The target is the toxin RelG: MSGYELRITSSAAKSLMKLPRVEQKRIRTAVDALPADPRPHGVTKLSGTTDSYRIRVGNYRIVYTIDDGELIIVVVRIGHRKEVYNR

The starting binder is a nanobody: EVQLLESGGGEVQPGGSLRLSCAASGFTFDTLFESWYRQAPGKQREWVSHIDRDGDTGYAESVKGRFTISRDNAKNTLYLQMSSLRAEDTAVYYCARWELRGSYYELVWGQGTLVTVKP

Predicted structure:
Amino acid sequence: MSGYELRITSSAAKSLMKLPRVEQKRIRTAVDALPADPRPHGVTKLSGTTDSYRIRVGNYRIVYTIDDGELIIVVVRIGHRKEVYNR
Amino acid sequence: EVQLLESGGGEVQPGGSLRLSCAASGFTFDTLFESWYRQAPGKQREWVSHIDRDGDTGYAESVKGRFTISRDNAKNTLYLQMSSLRAEDTAVYYCARWELRGSYYELVWGQGTLVTVKP
Repeated sequence: MSGYELRITSSAAKSLMKLPRVEQKRIRTAVDALPADPRPHGVTKLSGTTDSYRIRVGNYRIVYTIDDGELIIVVVRIGHRKEVYNR
Repeated sequence: EVQLLESGGGEVQPGGSLRLSCAASGFTFDTLFESWYRQAPGKQREWVSHIDRDGDTGYAESVKGRFTISRDNAKNTLYLQMSSLRAEDTAVYYCARWELRGSYYELVWGQGTLVTVKP
């Protein structure tokens, strides 16, 4: 097998499952595409000590990390843009 | 630990149909949702479809309208009905489950089943 392993933290998964179904489907589709395209068009690399990235899906932001050495992607946060940016 | 076994692959002509099955066995603590992926020769594995606990589905744009994911909870089996098959659908198809492992969910993979679309 080639490509990245994909993981979602339990806290991010809980956040996802609380959203309206339409938004859940949109976000799941974007997350499921990450192993084949880890840095899609429009991705933002977040400054800091980790290789963290953010993508936009409607009014939501998905924050994830990429480990190119181990080929692992971890979705660490899913939140409304107001919550993510106002913090 | 859950184990996944795909079946139903084979050779088919363009425009044909196949139904893939993925039987799950063993213990599962918490499954978030179930998916199909595929990997064509020389390409990266790509997501095809998923279904959640409530039966809501999603599809990659390349297969939308041609593939249908479904689940039989009594048989613990995931299905992928493929129709209007094209040469670009040739790939090894994998089922996968999002299983809780400690503080995160990760994909648990089956062994794969080969689908070949031939003229």

The site on RelG spans the N-terminal loop, a strand from E5 to T9, and a helical surface bearing A13, M17, R21, R28 and D32. Numbering runs sequentially along each chain, without an antibody scheme. Every structure and binding effect here comes from computer prediction, not from the bench. Each candidate changes the binder and is compared with the parent sequence, the best design so far.

## W98Q and E106W

Binder W98 rests on target L6, R7 and I8, while binder E106 forms a salt bridge with R7. Would W98Q with E106W be a gain or a loss for binding? A large predicted loss. The complex cannot be modelled reliably, and neither change can be blamed alone.

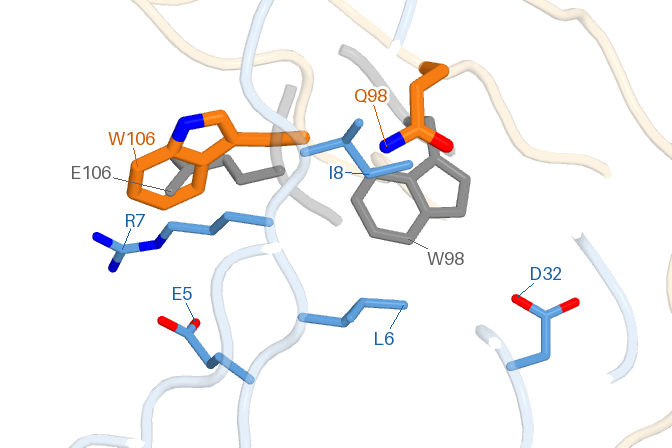
W98Q and E106W, with old side chains gray, new ones orange, and target E5, L6, R7, I8 and D32 blue. Throughout, dashed lines are the polar contacts of just the one model drawn; the description keeps to bonds found in a majority of the models.

## D52E and D54W

Binder D52 and D54 form salt bridges with target R28 and R21, respectively. Could you tell me whether D52E with D54W tends to improve or spoil binding? It tends to spoil it, in the prediction. No dependable pose emerges; perhaps the larger side chains fit these arginines poorly.

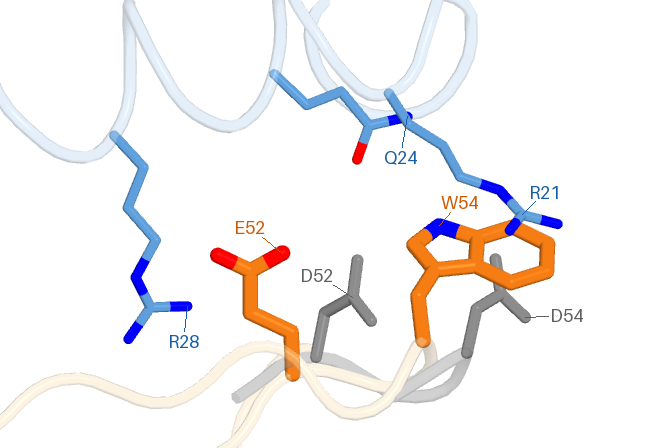
D52E and D54W beside target R21, Q24 and R28.

## L32F and Y105V

Binder L32 touches target M17; binder Y105 lies against target A13 and pairs backbones with I8. Is the L32F, Y105V candidate stronger or weaker than the parent sequence? Much weaker, as computed. Its placement is uncertain, though valine may be too short to cover A13.

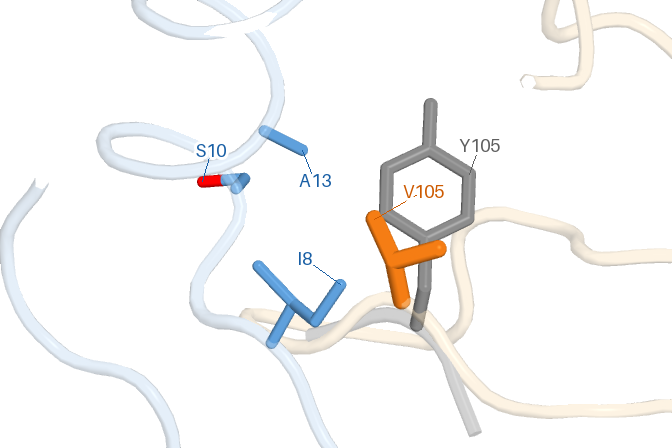
Y105V beside target I8, S10 and A13.

## W98L

Recall that binder W98 covers target L6, R7 and I8. If we swap in W98L alone, does the binder hold on any differently? Yes, it is predicted to lose hold, with no settled pose. Leucine is hydrophobic too, so the strand may need a broad ring against it.

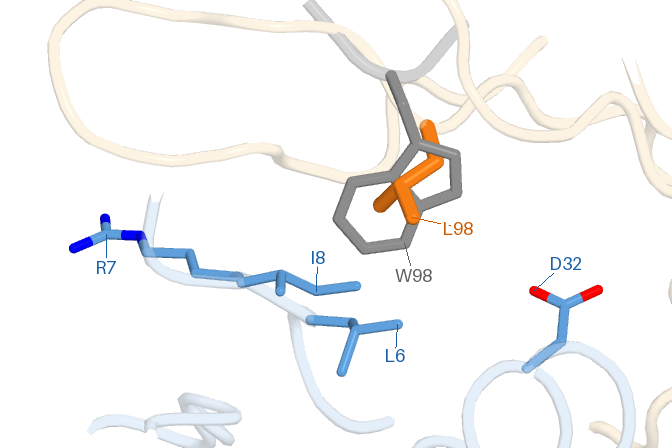
W98L beside target L6, R7, I8 and D32.

## D54Y and W98Y

Binder D54 pairs with target R21, and binder W98 sits on the strand. Would D54Y with W98Y be a gain or a loss? A predicted gain, and both enter the parent sequence. Y54 lies against target M17 and R21, while Y98 keeps target L6 and I8 and hydrogen-bonds to D32. Either ring could be responsible.

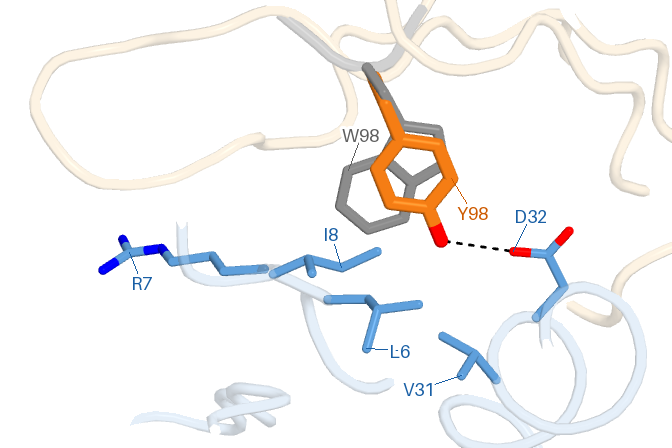
W98Y beside target L6, I8 and D32.

## L107A

Binder L107, in CDR3, only grazes target L6. Can anyone say whether L107A improves or spoils binding? It is predicted to improve it, and we keep it.

A107 itself makes little contact, but binder L32 now reaches target A13, binder F33 reaches target I8, and binder W109 hydrogen-bonds to target E5. Binder Y98 gives up target I8 and D32. Removing bulk probably lets the surrounding interface settle differently.

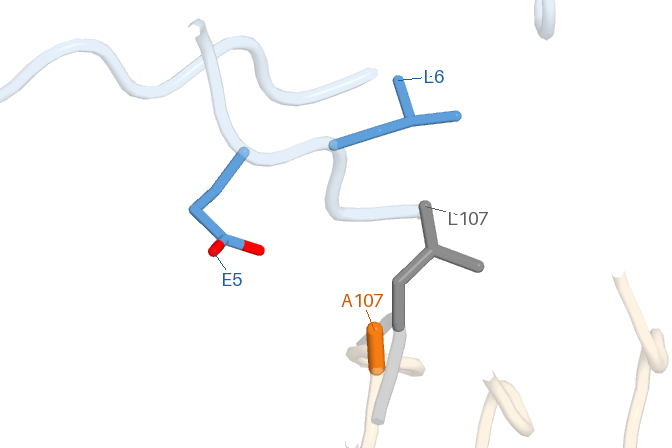
L107A beside target E5 and L6.

## H50Y and E106W

Binder H50 hydrogen-bonds to target R28 and D32, and binder E106 pairs with target R7. Is the H50Y, E106W candidate stronger or weaker? Weaker, by prediction. Y50 still touches R28 and W106 touches R7, but the hydrogen bonds and salt bridge vanish. Packing apparently cannot replace them.

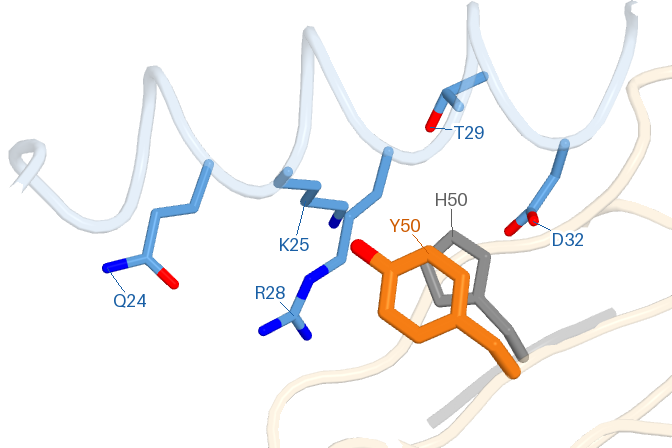
H50Y beside target R28, T29 and D32.

## F33E and Y105M

Binder F33 meets target I8, L16 and R28, while binder Y105 covers target S10 and A13. With F33E and Y105M, does the binder hold on any differently? Yes, its predicted hold falls sharply. No trustworthy arrangement emerges, so lost aromatic packing is only a plausible cause.

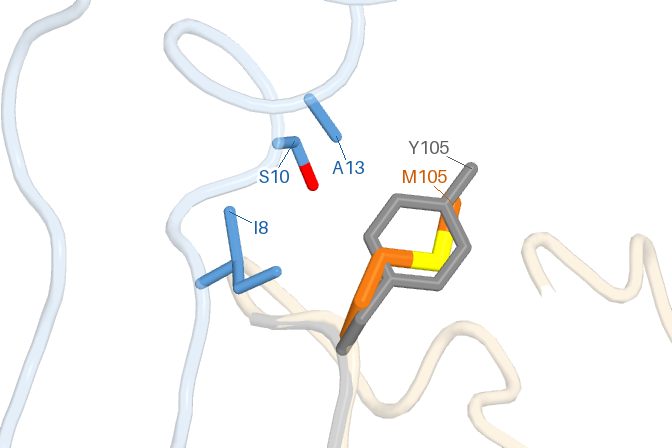
Y105M beside target I8, S10 and A13.

## H50K and E106W

Again, binder H50 bonds to target R28 and D32, and binder E106 to target R7. Would H50K with E106W be a gain or a loss? A large computed loss, with the pose unresolved. Lysine may repel R28, and tryptophan cannot offset the charge of R7.

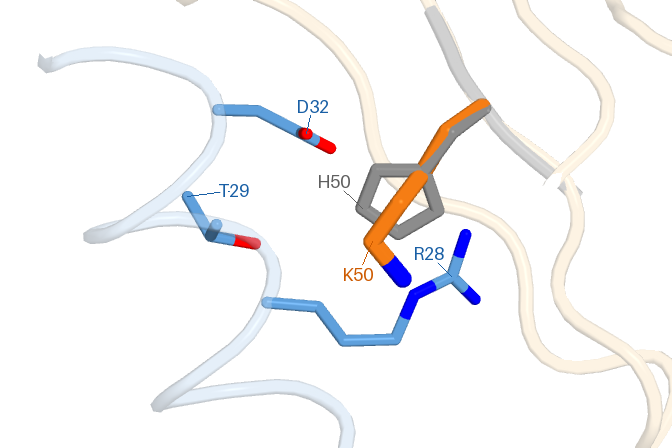
H50K laid onto the parent's pose, beside target R28, T29 and D32.

## F33N

Binder F33, in CDR1, leans on target I8, L16 and R28. Would you say F33N improves or spoils binding? It seems to do neither in the prediction, so the parent sequence stays. N33 merely brushes R28, and the contacts do not explain why losing the ring is tolerated.

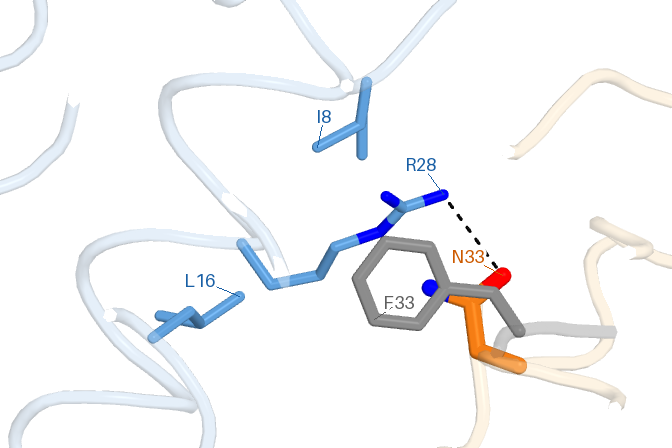
F33N beside target I8, L16 and R28.

## I51D and D56Y

Binder I51 has no consistent target contact, while binder D56 forms a salt bridge with target R21. Is the I51D, D56Y candidate stronger or weaker? Weaker, as modelled. Y56 touches R21 without pairing charges, and D51 stays off the target, where it might unsettle the nanobody's fold.

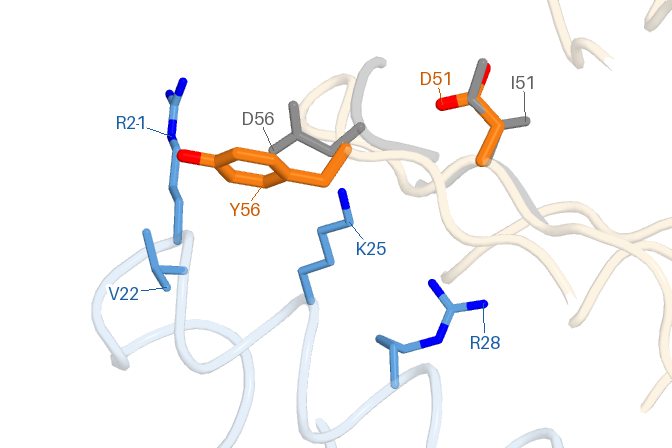
D56Y and I51D with target R21, K25 and R28.

## L32F and E106Y

Binder L32 touches target A13 and M17, and binder E106 pairs with target R7. If we swap in L32F and E106Y, does the hold differ? Yes, it is expected to loosen. F32 adds target I8 and L16, but Y106 meets R7 without a salt bridge, which may outweigh the extra packing.

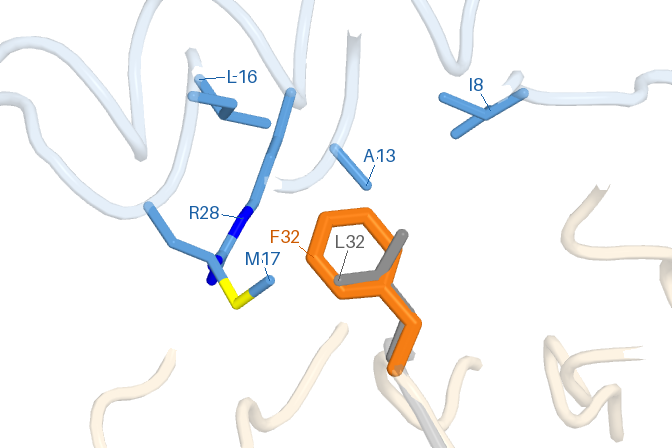
L32F beside target I8, A13, L16 and M17.

## E34M and A107S

Binder E34 makes no lasting target contact, and binder A107 skims target E5 and L6. Would E34M with A107S be a gain or a loss? A large predicted loss. The binder finds no convincing placement, which such sparse contacts do not explain.

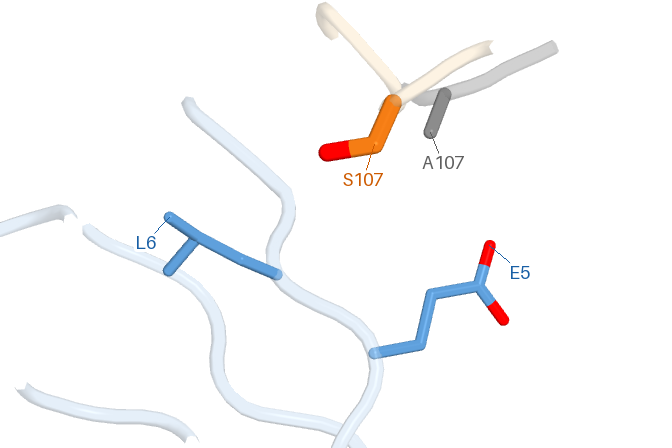
A107S beside target E5 and L6.

## F33W and Y104I

Binder F33 contacts target I8, L16 and R28; binder Y104 contacts target R7, T9 and V74. Could you tell me whether F33W with Y104I improves or spoils binding? It greatly improves predicted binding, and both join the parent sequence.

W33 keeps I8 and R28, reaches target V31, and hydrogen-bonds to target D32, as binder S35 and Y37 now also do. I104 retains R7 and T9. Tryptophan offers a wide ring and a hydrogen-bond donor, which plausibly suits this mixed surface, but neither change is tested alone.

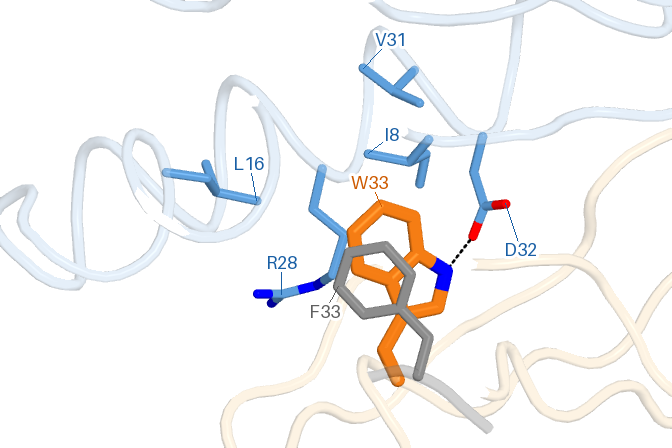
F33W beside target I8, R28, V31 and D32.

## D56Y and Y98K

Binder D56 pairs with target R21, and binder Y98 rests on target L6. Is the D56Y, Y98K candidate stronger or weaker? Far weaker, by prediction. Y56 trades its salt bridge for a hydrogen bond and packing with R21, while K98 gains a salt bridge to target D32. That new pair may not repay the lost one and the cost of burying lysine.

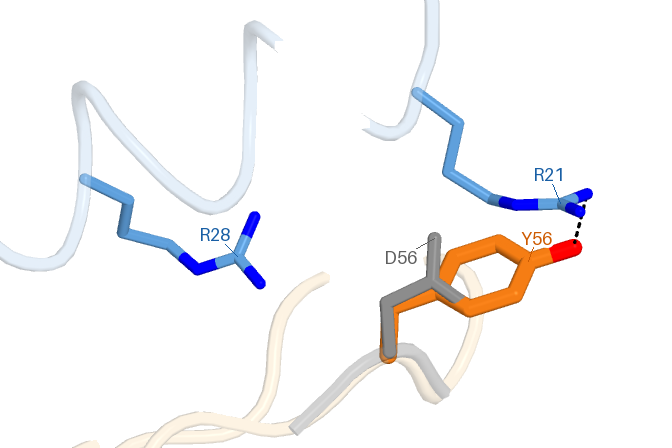
D56Y beside target R21 and R28.

## D56N and T57Y

Binder D56 also bonds through its backbone to target R28, while binder T57 grazes target K25 and R28. With D56N and T57Y, does the binder hold on any differently? Yes, far less well in the model. Both new residues hardly reach the target, and binder W33 loses target I8 and V31. The R21 salt bridge may help position the wider interface.

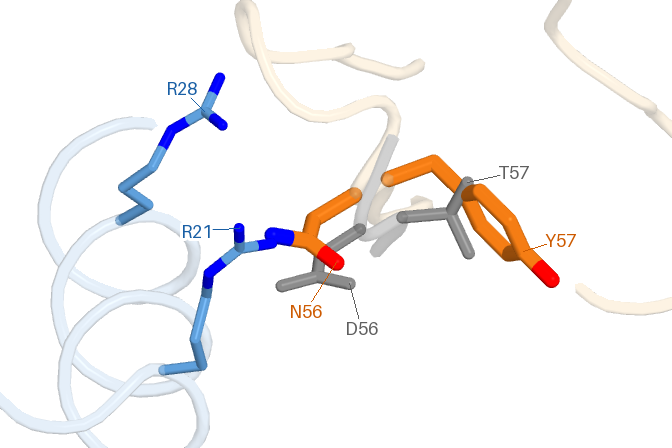
D56N and T57Y beside target R21 and R28.

## W33D and I104Q

Binder W33 spans target I8, R28, V31 and D32, and binder I104 covers target R7 and T9. Would W33D with I104Q be a gain or a loss? A computed loss. D33 forms a salt bridge with R28, but Q104 keeps only T9, and binder L32 loses its packing. The charge pair seems a poor exchange for that nonpolar contact.

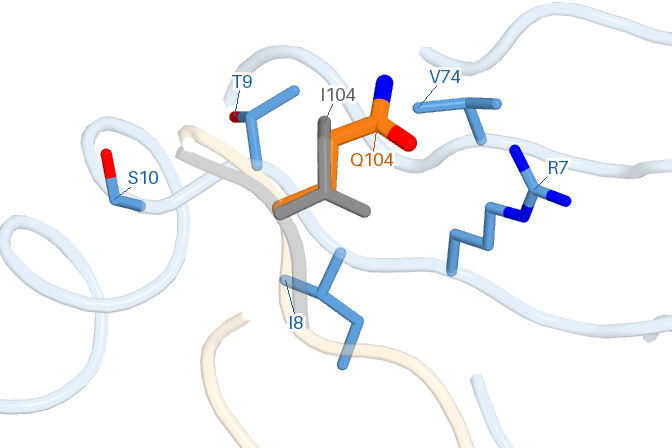
I104Q beside target R7, T9 and V74.

## S103G

Binder S103 hydrogen-bonds through its backbone to target S10. Would you say S103G improves or spoils binding? Seemingly neither, as predicted, and the parent sequence stays. Glycine makes the same bonds, suggesting that the side chain matters little.

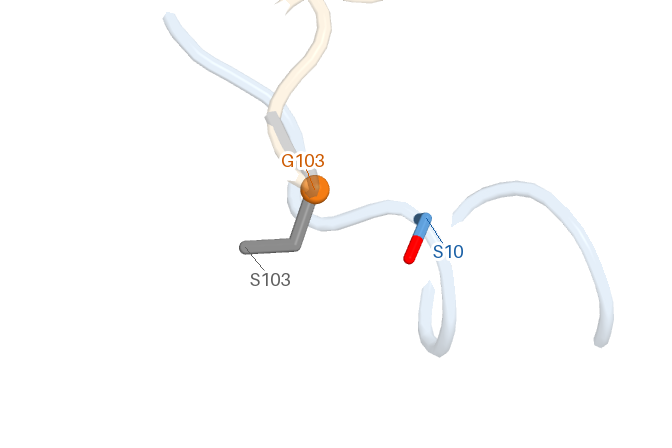
S103G beside target S10.

## What RelG wants from a binder

The best design carries F33W, D54Y, W98Y, Y104I and L107A, and is predicted to bind far better than the start: EVQLLESGGGEVQPGGSLRLSCAASGFTFDTLWESWYRQAPGKQREWVSHIDRYGDTGYAESVKGRFTISRDNAKNTLYLQMSSLRAEDTAVYYCARYELRGSIYEAVWGQGTLVTVKP

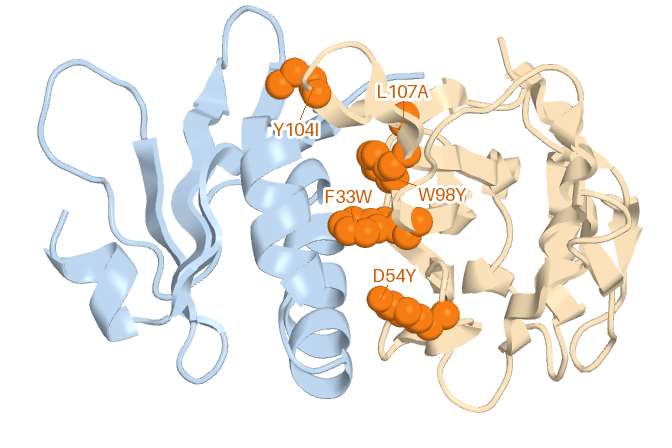
The final complex, with RelG pale blue, the binder pale orange, and side chains that differ from the start as orange spheres.

Against the target's helical surface, the predictions favor packing combined with polar partners. Binder W33, S35, Y37, W47 and H50 all hydrogen-bond to target D32. Short acids at binder positions 52 and 56 meet target R28 and R21, with binder Y54 lying against R21. Binder L32 covers the nonpolar patch of target I8, A13 and M17.

Along the strand, they favor an aromatic ring at binder position 98 over target L6, an acid at 106 facing target R7, and a small alanine at 107. Binder positions 103 and 105 pair backbones with target S10 and I8, while binder I104 and Y105 supply packing.

They disfavor removing the binder's charges at 56 and 106, replacing its H50, or giving up its rings at 98 and 105, although only position 98 has a lone change to support this. An added contact, even a salt bridge, has to be weighed against what it displaces.